# A minibinder for a bacterial DNA alkylation repair enzyme

The target was a bacterial DNA alkylation repair enzyme: MKTYTLDDLIIKEHLLELAEKGNKPFTESLNPGVEHVLGIRVPDLRRLAARIARTDWERFLETSDTFYMEERMLYGMVLGCIRPDEDLEVYLHRVTCFVWMINSWSVCDTFKFAGGQRFVDRHAGRLWEYLKQWMNADGEYEVRFGVVMSMSYFVDEAHLEELLACYDSIRHEGYYVKMAVAWALSVCFVKFPERTMEYLKNNSLDTFTYNKTLQKIVESCRVDKDTKTLIRSMKRPSDKQRNVME

The starting design was a 70-residue minibinder: MTAKELLDRYDLNDPEDVKKFAQYIKEHPEVLNDPFLAGLNYALGGNPDDPDQVEELQLDAIHFMDKIPQ

Here is the predicted structure of the unmutated complex.
């Protein structure tokens, strides 16, 4: 059984070379609790992924280790660089295998579908159902994957009502799920401010996710000052603010 | 100027603001004594025209802002 090599090196050798130019302590500080972080820069990983995609990338996927966080990132990036399989279900199975290895926001959020928005638009019905499936999963990063990808590709008039309903229904307690929902809702607000404002005034979000959503809207340079003032006034009392009501 | 103040000043989702952020750091290198600004400058890699370096900066900035209490 033949390994995968690129320019006569196994992938771990490429990653260790790139790690020499990286910053492990900084990357670790942004990914608390994630083990086996090399601190490789995203541009270096994307260039490596593009090189792999022009070779026997199927062999790479079959033989890839998942020890380092950056091995998992690279797997997802390669899936974003290849020509998708003619049978969409084969490609989605490869993506599913990637989703199951996500162990950090860095791994999750750097994934892109091959072919970008055009590919997603071509397959919108199936991909929308696929992402809804993830948003209903049990794993923290499974749900985050669904939320972040739906935010990336499906914030449009056709999907807005279902997006808001999906986000409103998520009950996962994971920090990275709640932060993703808050982020996604802030993107919805920037693009569809009137409808998303109506949602924010009548929703089933937990207080933490709701208040974080308002915070992300206030932090956006794309939201005007009068709107930010209104958004700040909508904050709900939190557990840490319960004893000081006002 | 703190990292929070710079991220409030420059919208890192706007390519022109990314260039202004990079230029500010070039003109005021002493801000890099702040470990988060040093890390964000590292993530940018000094090339605001490279979309992959901008992506890294944007993602890191989002998660940095998530850690700031309100």
């Amino acid at each position: 059984m033949k390994t995968y090599t690129l320019d006569d090196l196994i992938i771990k050798e490429h990653l260790l070379e790139l790690a020499e130019k990286g910053n492990k302590p900084f990357t670790e500080s942004l990914n608390p609790g994630v083990e086996h972080v090399l601190g490789i820069r995203v541009p270096d990983l994307r260039r490596l992924a593009a090189r792999i995609a022009r070779t026997d990338w199927e062999r790479f996927l079959e033989t890839s280790d998942t020890f380092y966080m950056e091995e998992r990132m690279l797997y997802g990036m390669v899936l974003g660089c290849i020509r998708p399989d003619e049978d969409l279900e084969v490609y989605l199975h490869r993506v599913t295998c990637f989703v199951w290895m996500i162990n950090s926001w860095s791994v999750c959020d750097t994934f892109k579908f091959a072919g970008g928005q055009r590919f997603v638009d071509r397959h919108a019905g199936r991909l929308w159902e696929y992402l809804k499936q993830w948003m209903n999963a049990d794993g923290e990063y499974e749900v985050r994957f669904g939320v972040v990808m739906s935010m990336s590709y499906f914030v449009d008039e056709a999907h807005l009502e279902e997006l808001l309903a999906c986000y409103d229904s998520i009950r996962h307690e994971g920090y990275y799920v709640k932060m993703a929902v808050a982020w996604a809702l802030s993107v919805c607000f920037v693009k569809f401010p009137e409808r998303t404002m109506e949602y924010l005034k009548n929703n089933s979000l937990d207080t933490f996710t709701y208040n974080k959503t308002l915070q992300k809207i206030v932090e956006s340079c794309r939201v005007d000052k009068d709107t930010k003032t209104l958004i700040r006034s909508m904050k709900r009392p939190s557990d840490k603010q319960r004893n000081v009501m006002e | 100027m703190t990292a929070k103040e710079l991220l409030d000043r420059y919208d890192l989702n706007d390519p022109e603001d990314v260039k202004k952020f990079a230029q500010y750091i070039k003109e005021h290198p002493e801000v890099l004594n702040d470990p988060f600004l040093a890390g964000l400058n590292y993530a940018l890699g000094g090339n605001p025209d490279d979309p992959d370096q901008v992506e890294e900066l944007q993602l890191d900035a989002i998660h940095f802002m998530d850690k700031i209490p309100q």

The binder's helix 5 ran from a basic patch (target R41, R46, K112), past target W105 and W183, to a rim formed by target Q215, E219 and R222. Alongside lay a hydrophobic patch, target F26 and L30. All structures and binding effects described here were computed, not measured. Residues belong to the binder unless marked as the target's.

## The rim and the hydrophobic patch

The first mutant was D8M+D60N. D8 had grazed target C221, and D60 had rested on target F26 and L30. The predicted effect was strongly positive, and this became the incumbent, the design to beat. M8 and K4 lay against target E219, N13 hydrogen-bonded to target W183, and N60 kept only target L30. Removing a carboxylate near a target glutamate may have relieved repulsion, though neither replacement was tested alone.

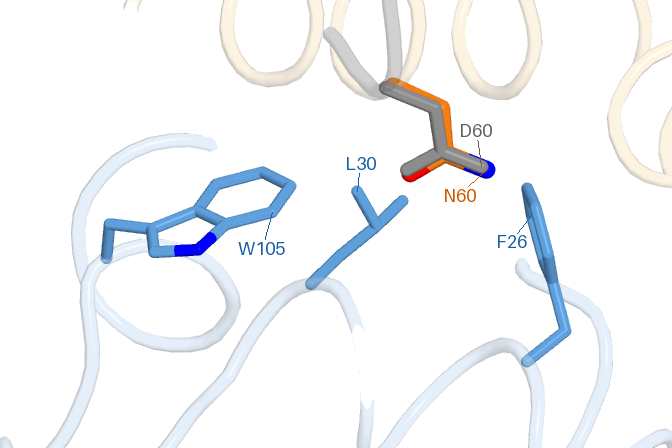
D60N beside target F26, L30 and W105, with the old side chain gray, the new one orange and target residues blue. These views use one predicted model apiece and draw its polar contacts as dashes; the discussion ignores those that don't recur across predictions.

D17N+F36G altered an aspartate paired with target R222 and a ring lying on target F26. It was expected to hurt and was dropped. N17 only brushed target C221, and G36 hardly reached target F26. Losing either the charge pair or the aromatic packing could have been responsible.

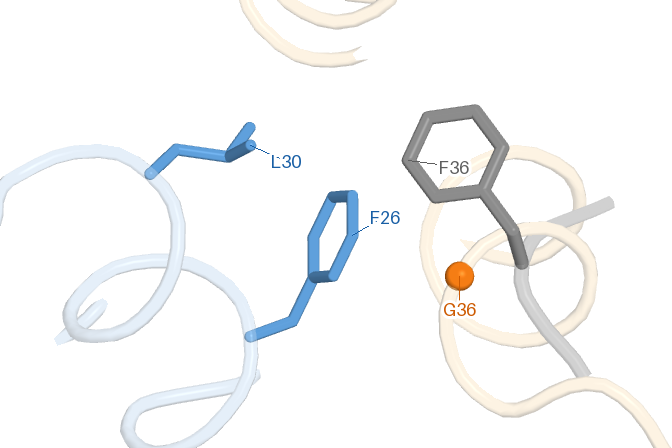
F36G with target F26 and L30.

In D50L+Q70T, the old aspartate had skimmed target P43 and R47, while the glutamine had leaned on target Q215. The pair was predicted to destabilize the complex severely. No reliable binding mode emerged, so contacts could not explain the result.

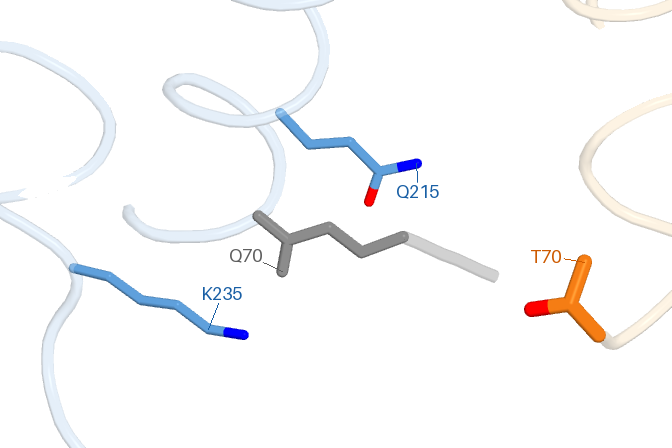
Q70T overlaid on the incumbent's pose, near target Q215 and K235.

Next came L59S+I68T+Q70L. L59 had contacted target D109; Q70 and, faintly, I68 had touched target Q215. The predicted effect was strongly negative. S59 met target W105 and the other two kept their neighbor, but D14 and D17 lost their salt bridges to target R222, and N13 its bond to target W183. Shrinking the leucine may have shifted how the binder sat.

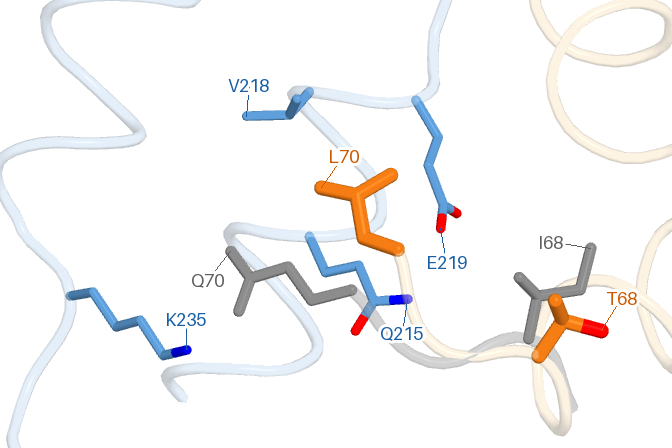
Q70L and I68T with target Q215, V218, E219 and K235.

R9Q+N41E+N60D+P69N restored the aspartate at 60, where asparagine had touched target L30. R9 had grazed target C221, and N41 and P69 had lacked steady partners. Predicted to be beneficial, this mutant became the incumbent. D60 stayed on target L30, while Q9 and E41 added no contacts. N69 hydrogen-bonded to target Q215 and E219 and, through its backbone, to target K212; Q70 bonded to target Y175. This polar network was a plausible, though not isolated, source of the gain.

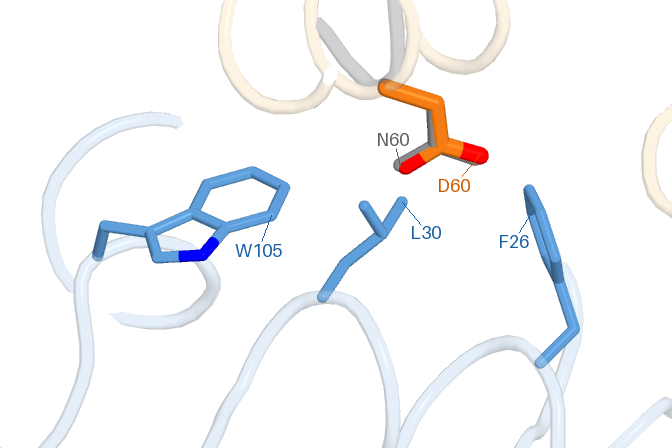
N60D beside target F26, L30 and W105.

K4T+Y10I+L40W changed a lysine paired with target E219, a tyrosine just reaching target C221 and a leucine on target F26. It was predicted to be deleterious and was set aside. I10 and W40 kept the same neighbors, but T4 had no steady partner, so the missing salt bridge may have been the cost.

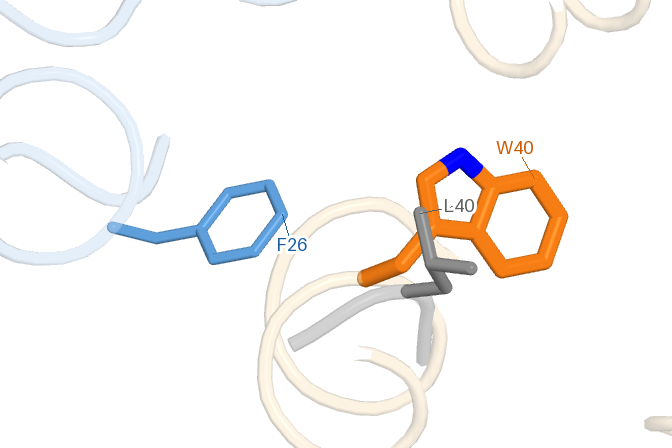
L40W next to target F26.

## The basic patch and the center

Q9R+D17G+E55V+E56D involved Q9, marginally near target C221, and three acids. D17 had paired with target R222, E55 with target R46 and K112, and E56 with target R41 while also bonding to the backbone of target V42. The mutant was expected to hurt badly, and it could not be placed with confidence. Charge complementarity probably suffered, and aspartate may have been too short at 56.

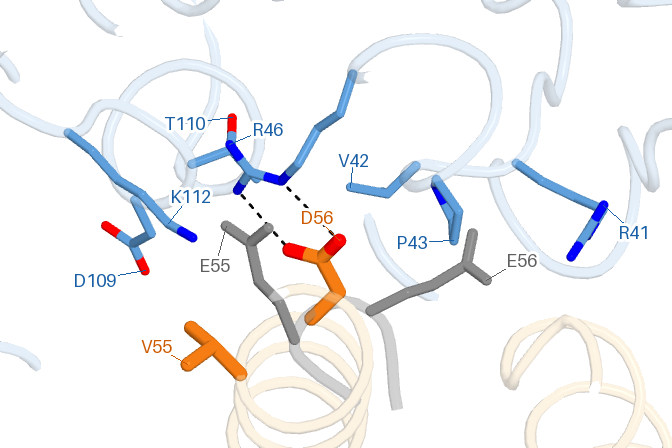
E56D and E55V among target R41, V42, R46 and K112.

The same glutamates, bridged to the basic patch, changed in N13T+E55S+E56Y+N69K. N13 had bonded to target W183, and N69 to target K212, Q215 and E219. A large destabilization was predicted, with no dependable pose. Neutral side chains at 55 and 56 presumably could not stand in for the salt bridges.

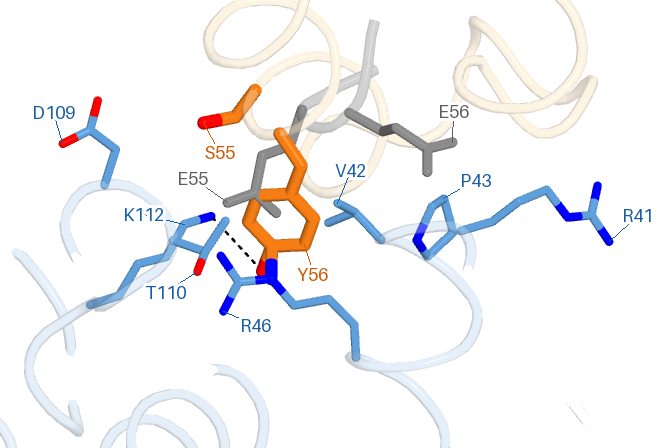
E56Y and E55S among target R41, V42, R46 and K112.

Before Y42F+D50S+H63D+M65G, Y42 had lain on target R41, D50 had paired with target R47 and M65 had skimmed target E219. H63 had sat against target W105, hydrogen-bonding to target D109 and R144. The combination was predicted to be highly deleterious, and its placement was uncertain. Aspartate at 63 might have repelled target D109, and glycine might have loosened helix 5.

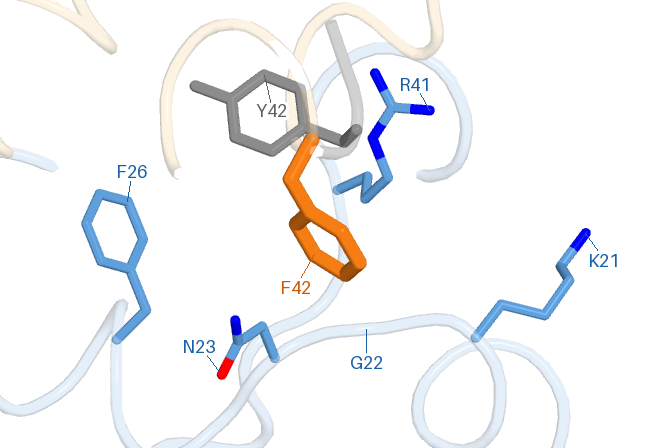
Y42F overlaid on the incumbent's pose, near target N23, F26 and R41.

M8Y+Y10V+D52T+L59W replaced M8 on target E219, Y10 at the edge of target C221, D52 against target P43 and R46, and L59 on target W105 and D109. The predicted effect was large and negative. No trustworthy complex was obtained; tryptophan may have crowded the center, and threonine could not keep D52's salt bridge to target R46.

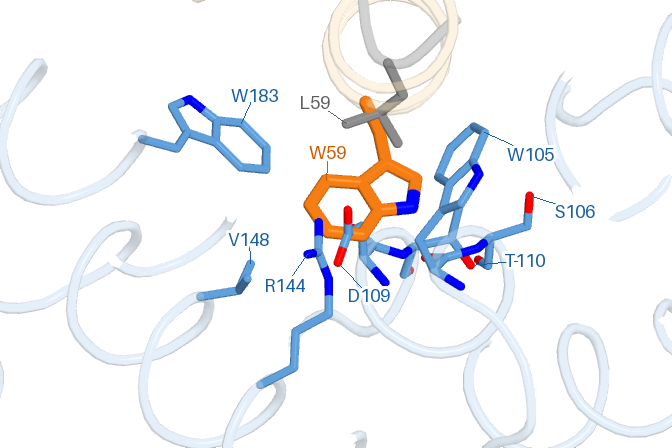
L59W overlaid on the incumbent's pose, near target W105, D109 and W183.

## Along helix 5 and its flanks

In F36Y+E41Y+Q53S+D60N, the outgoing F36 had touched target F26, and D60 target L30. Q53 had brushed target R41 and P43, and E41 had no steady partner. This mutant was expected to hurt greatly. N60 kept target L30, neither tyrosine engaged and S53 hardly did. Packing was lost at Y42, D52 and L59, suggesting a wider shift that could not be traced to one replacement.

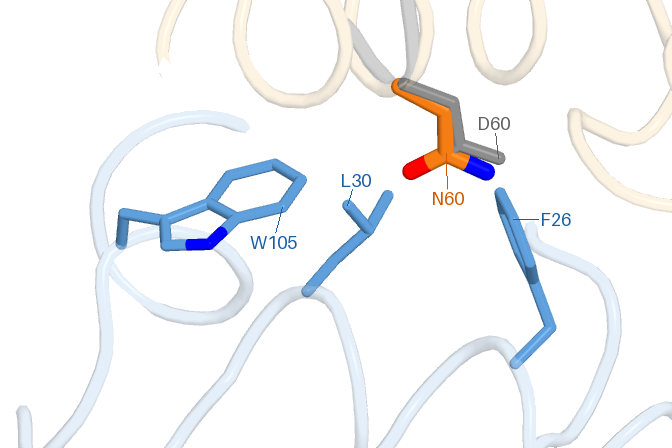
D60N with target F26, L30 and W105.

D17Y+D52Q+E55W+L59K exchanged acids bridged to target R222, R46 and K112, along with the leucine on target W105 and D109. It was predicted to destabilize the complex sharply and yielded no credible pose. Any attraction between K59 and target D109 apparently failed to offset the loss of the acids and the leucine.

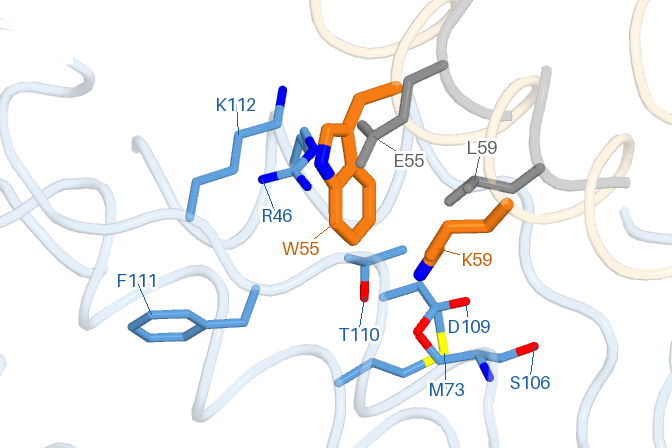
E55W and L59K overlaid on the incumbent's pose, near target R46, D109 and K112.

F36N+Y42H+D60Y altered residues resting on target F26, R41 and L30, respectively. It was predicted to be roughly neutral, and the incumbent stayed. N36 disengaged, but H42 lay against target N23 and F26, and Y60 against target F26 and L30. The new packing may have balanced the losses, which included the contacts of L59 and H63 with target D109.

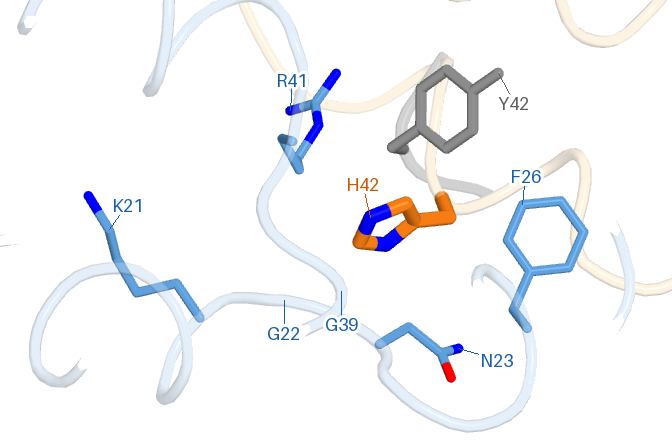
Y42H with target N23, F26 and R41.

F36Y+Q53N+F64I revisited the ring on target F26 and changed two glancing contacts, Q53 by target R41 and P43 and F64 by target L30. It was predicted to stabilize the complex and became the incumbent. N53 hydrogen-bonded to target R41, and I64 settled on target F26 and L30, although a few hydrogen bonds elsewhere disappeared. Branched isoleucine may have fitted this patch better than a flat ring. Y36 again made no steady contact, so the other replacements were the likelier contributors.

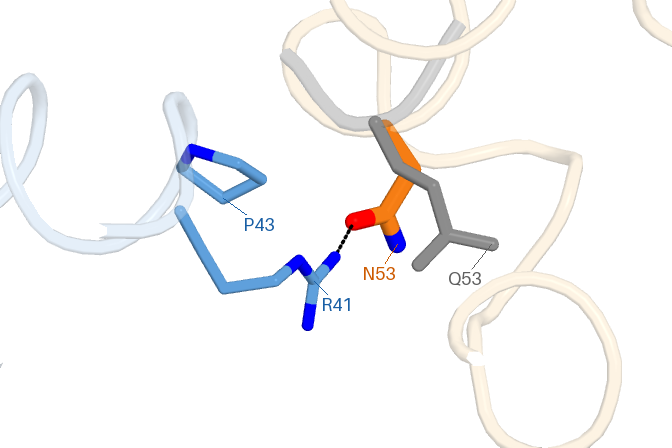
Q53N beside target R41 and P43.

I25V+G39V+Y42V+H63Y covered I25, which had no steady contact, G39 skirting target N23 and F26, Y42 on target R41, and H63 at target W105 and R144. The predicted effect was strongly negative, with the binding mode unresolved. Tyrosine may have been too large for the histidine's place, or valine may have strained the loop at 39.

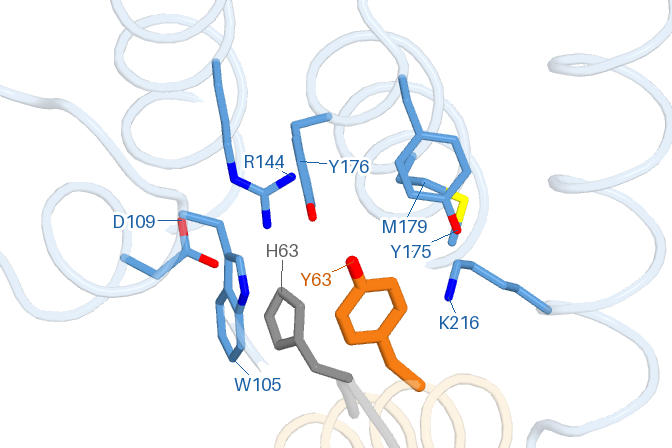
H63Y among target W105, D109, R144 and Y175.

L59H+N69L replaced the leucine on target W105 and D109 and the asparagine bonded to target Q215 and E219. It was predicted to be severely deleterious, and no convincing pose remained. A polar ring probably suited the leucine's site poorly, while leucine at 69 could offer no side-chain hydrogen bonds.

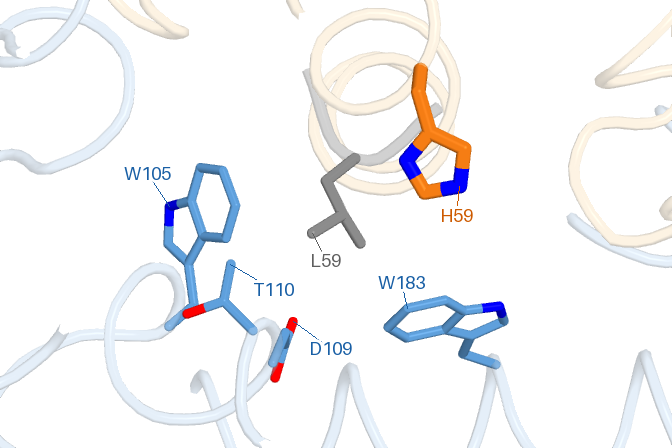
L59H overlaid on the incumbent's pose, near target W105, D109, T110 and W183.

## The whole interface

The best design, predicted to be far better than the start, carried D8M+R9Q+F36Y+N41E+Q53N+F64I+P69N: MTAKELLMQYDLNDPEDVKKFAQYIKEHPEVLNDPYLAGLEYALGGNPDDPDNVEELQLDAIHIMDKINQ

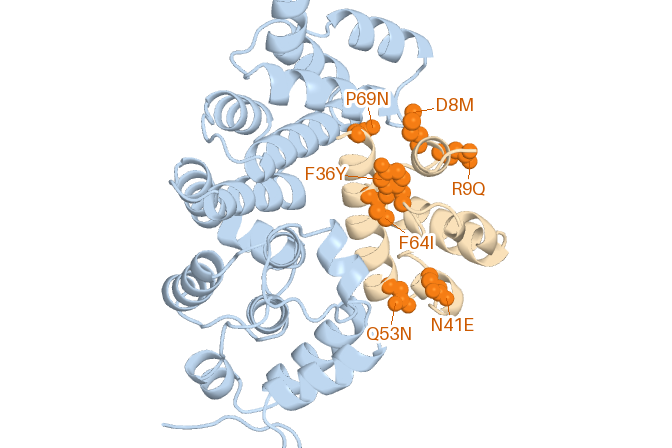
The final complex, with the target pale blue, the binder pale orange and side chains that differ from the start as orange spheres.

Because replacements always came in groups, preferences at single positions remained inferences. The predictions favored acids facing the target's basic residues: D52, E55 and E56 toward target R41, R46 and K112, and D11, D14 and D17 around target R222. At the center they favored leucine at 59 and histidine at 63 against target W105. I62 on target W183 and D66 paired with target K216 also carried the interface, but were never varied.

At the edges, they favored hydrogen-bonding amides at 53 and 69, an aliphatic side chain at 64 on target F26 and L30, and K4 and M8 beside target E219. Positions 36 and 60 appeared more permissive. They argued against removing the interface acids or replacing L59 or H63, whether with smaller, bulkier or charged side chains, since every mutant that did so was predicted to bind worse.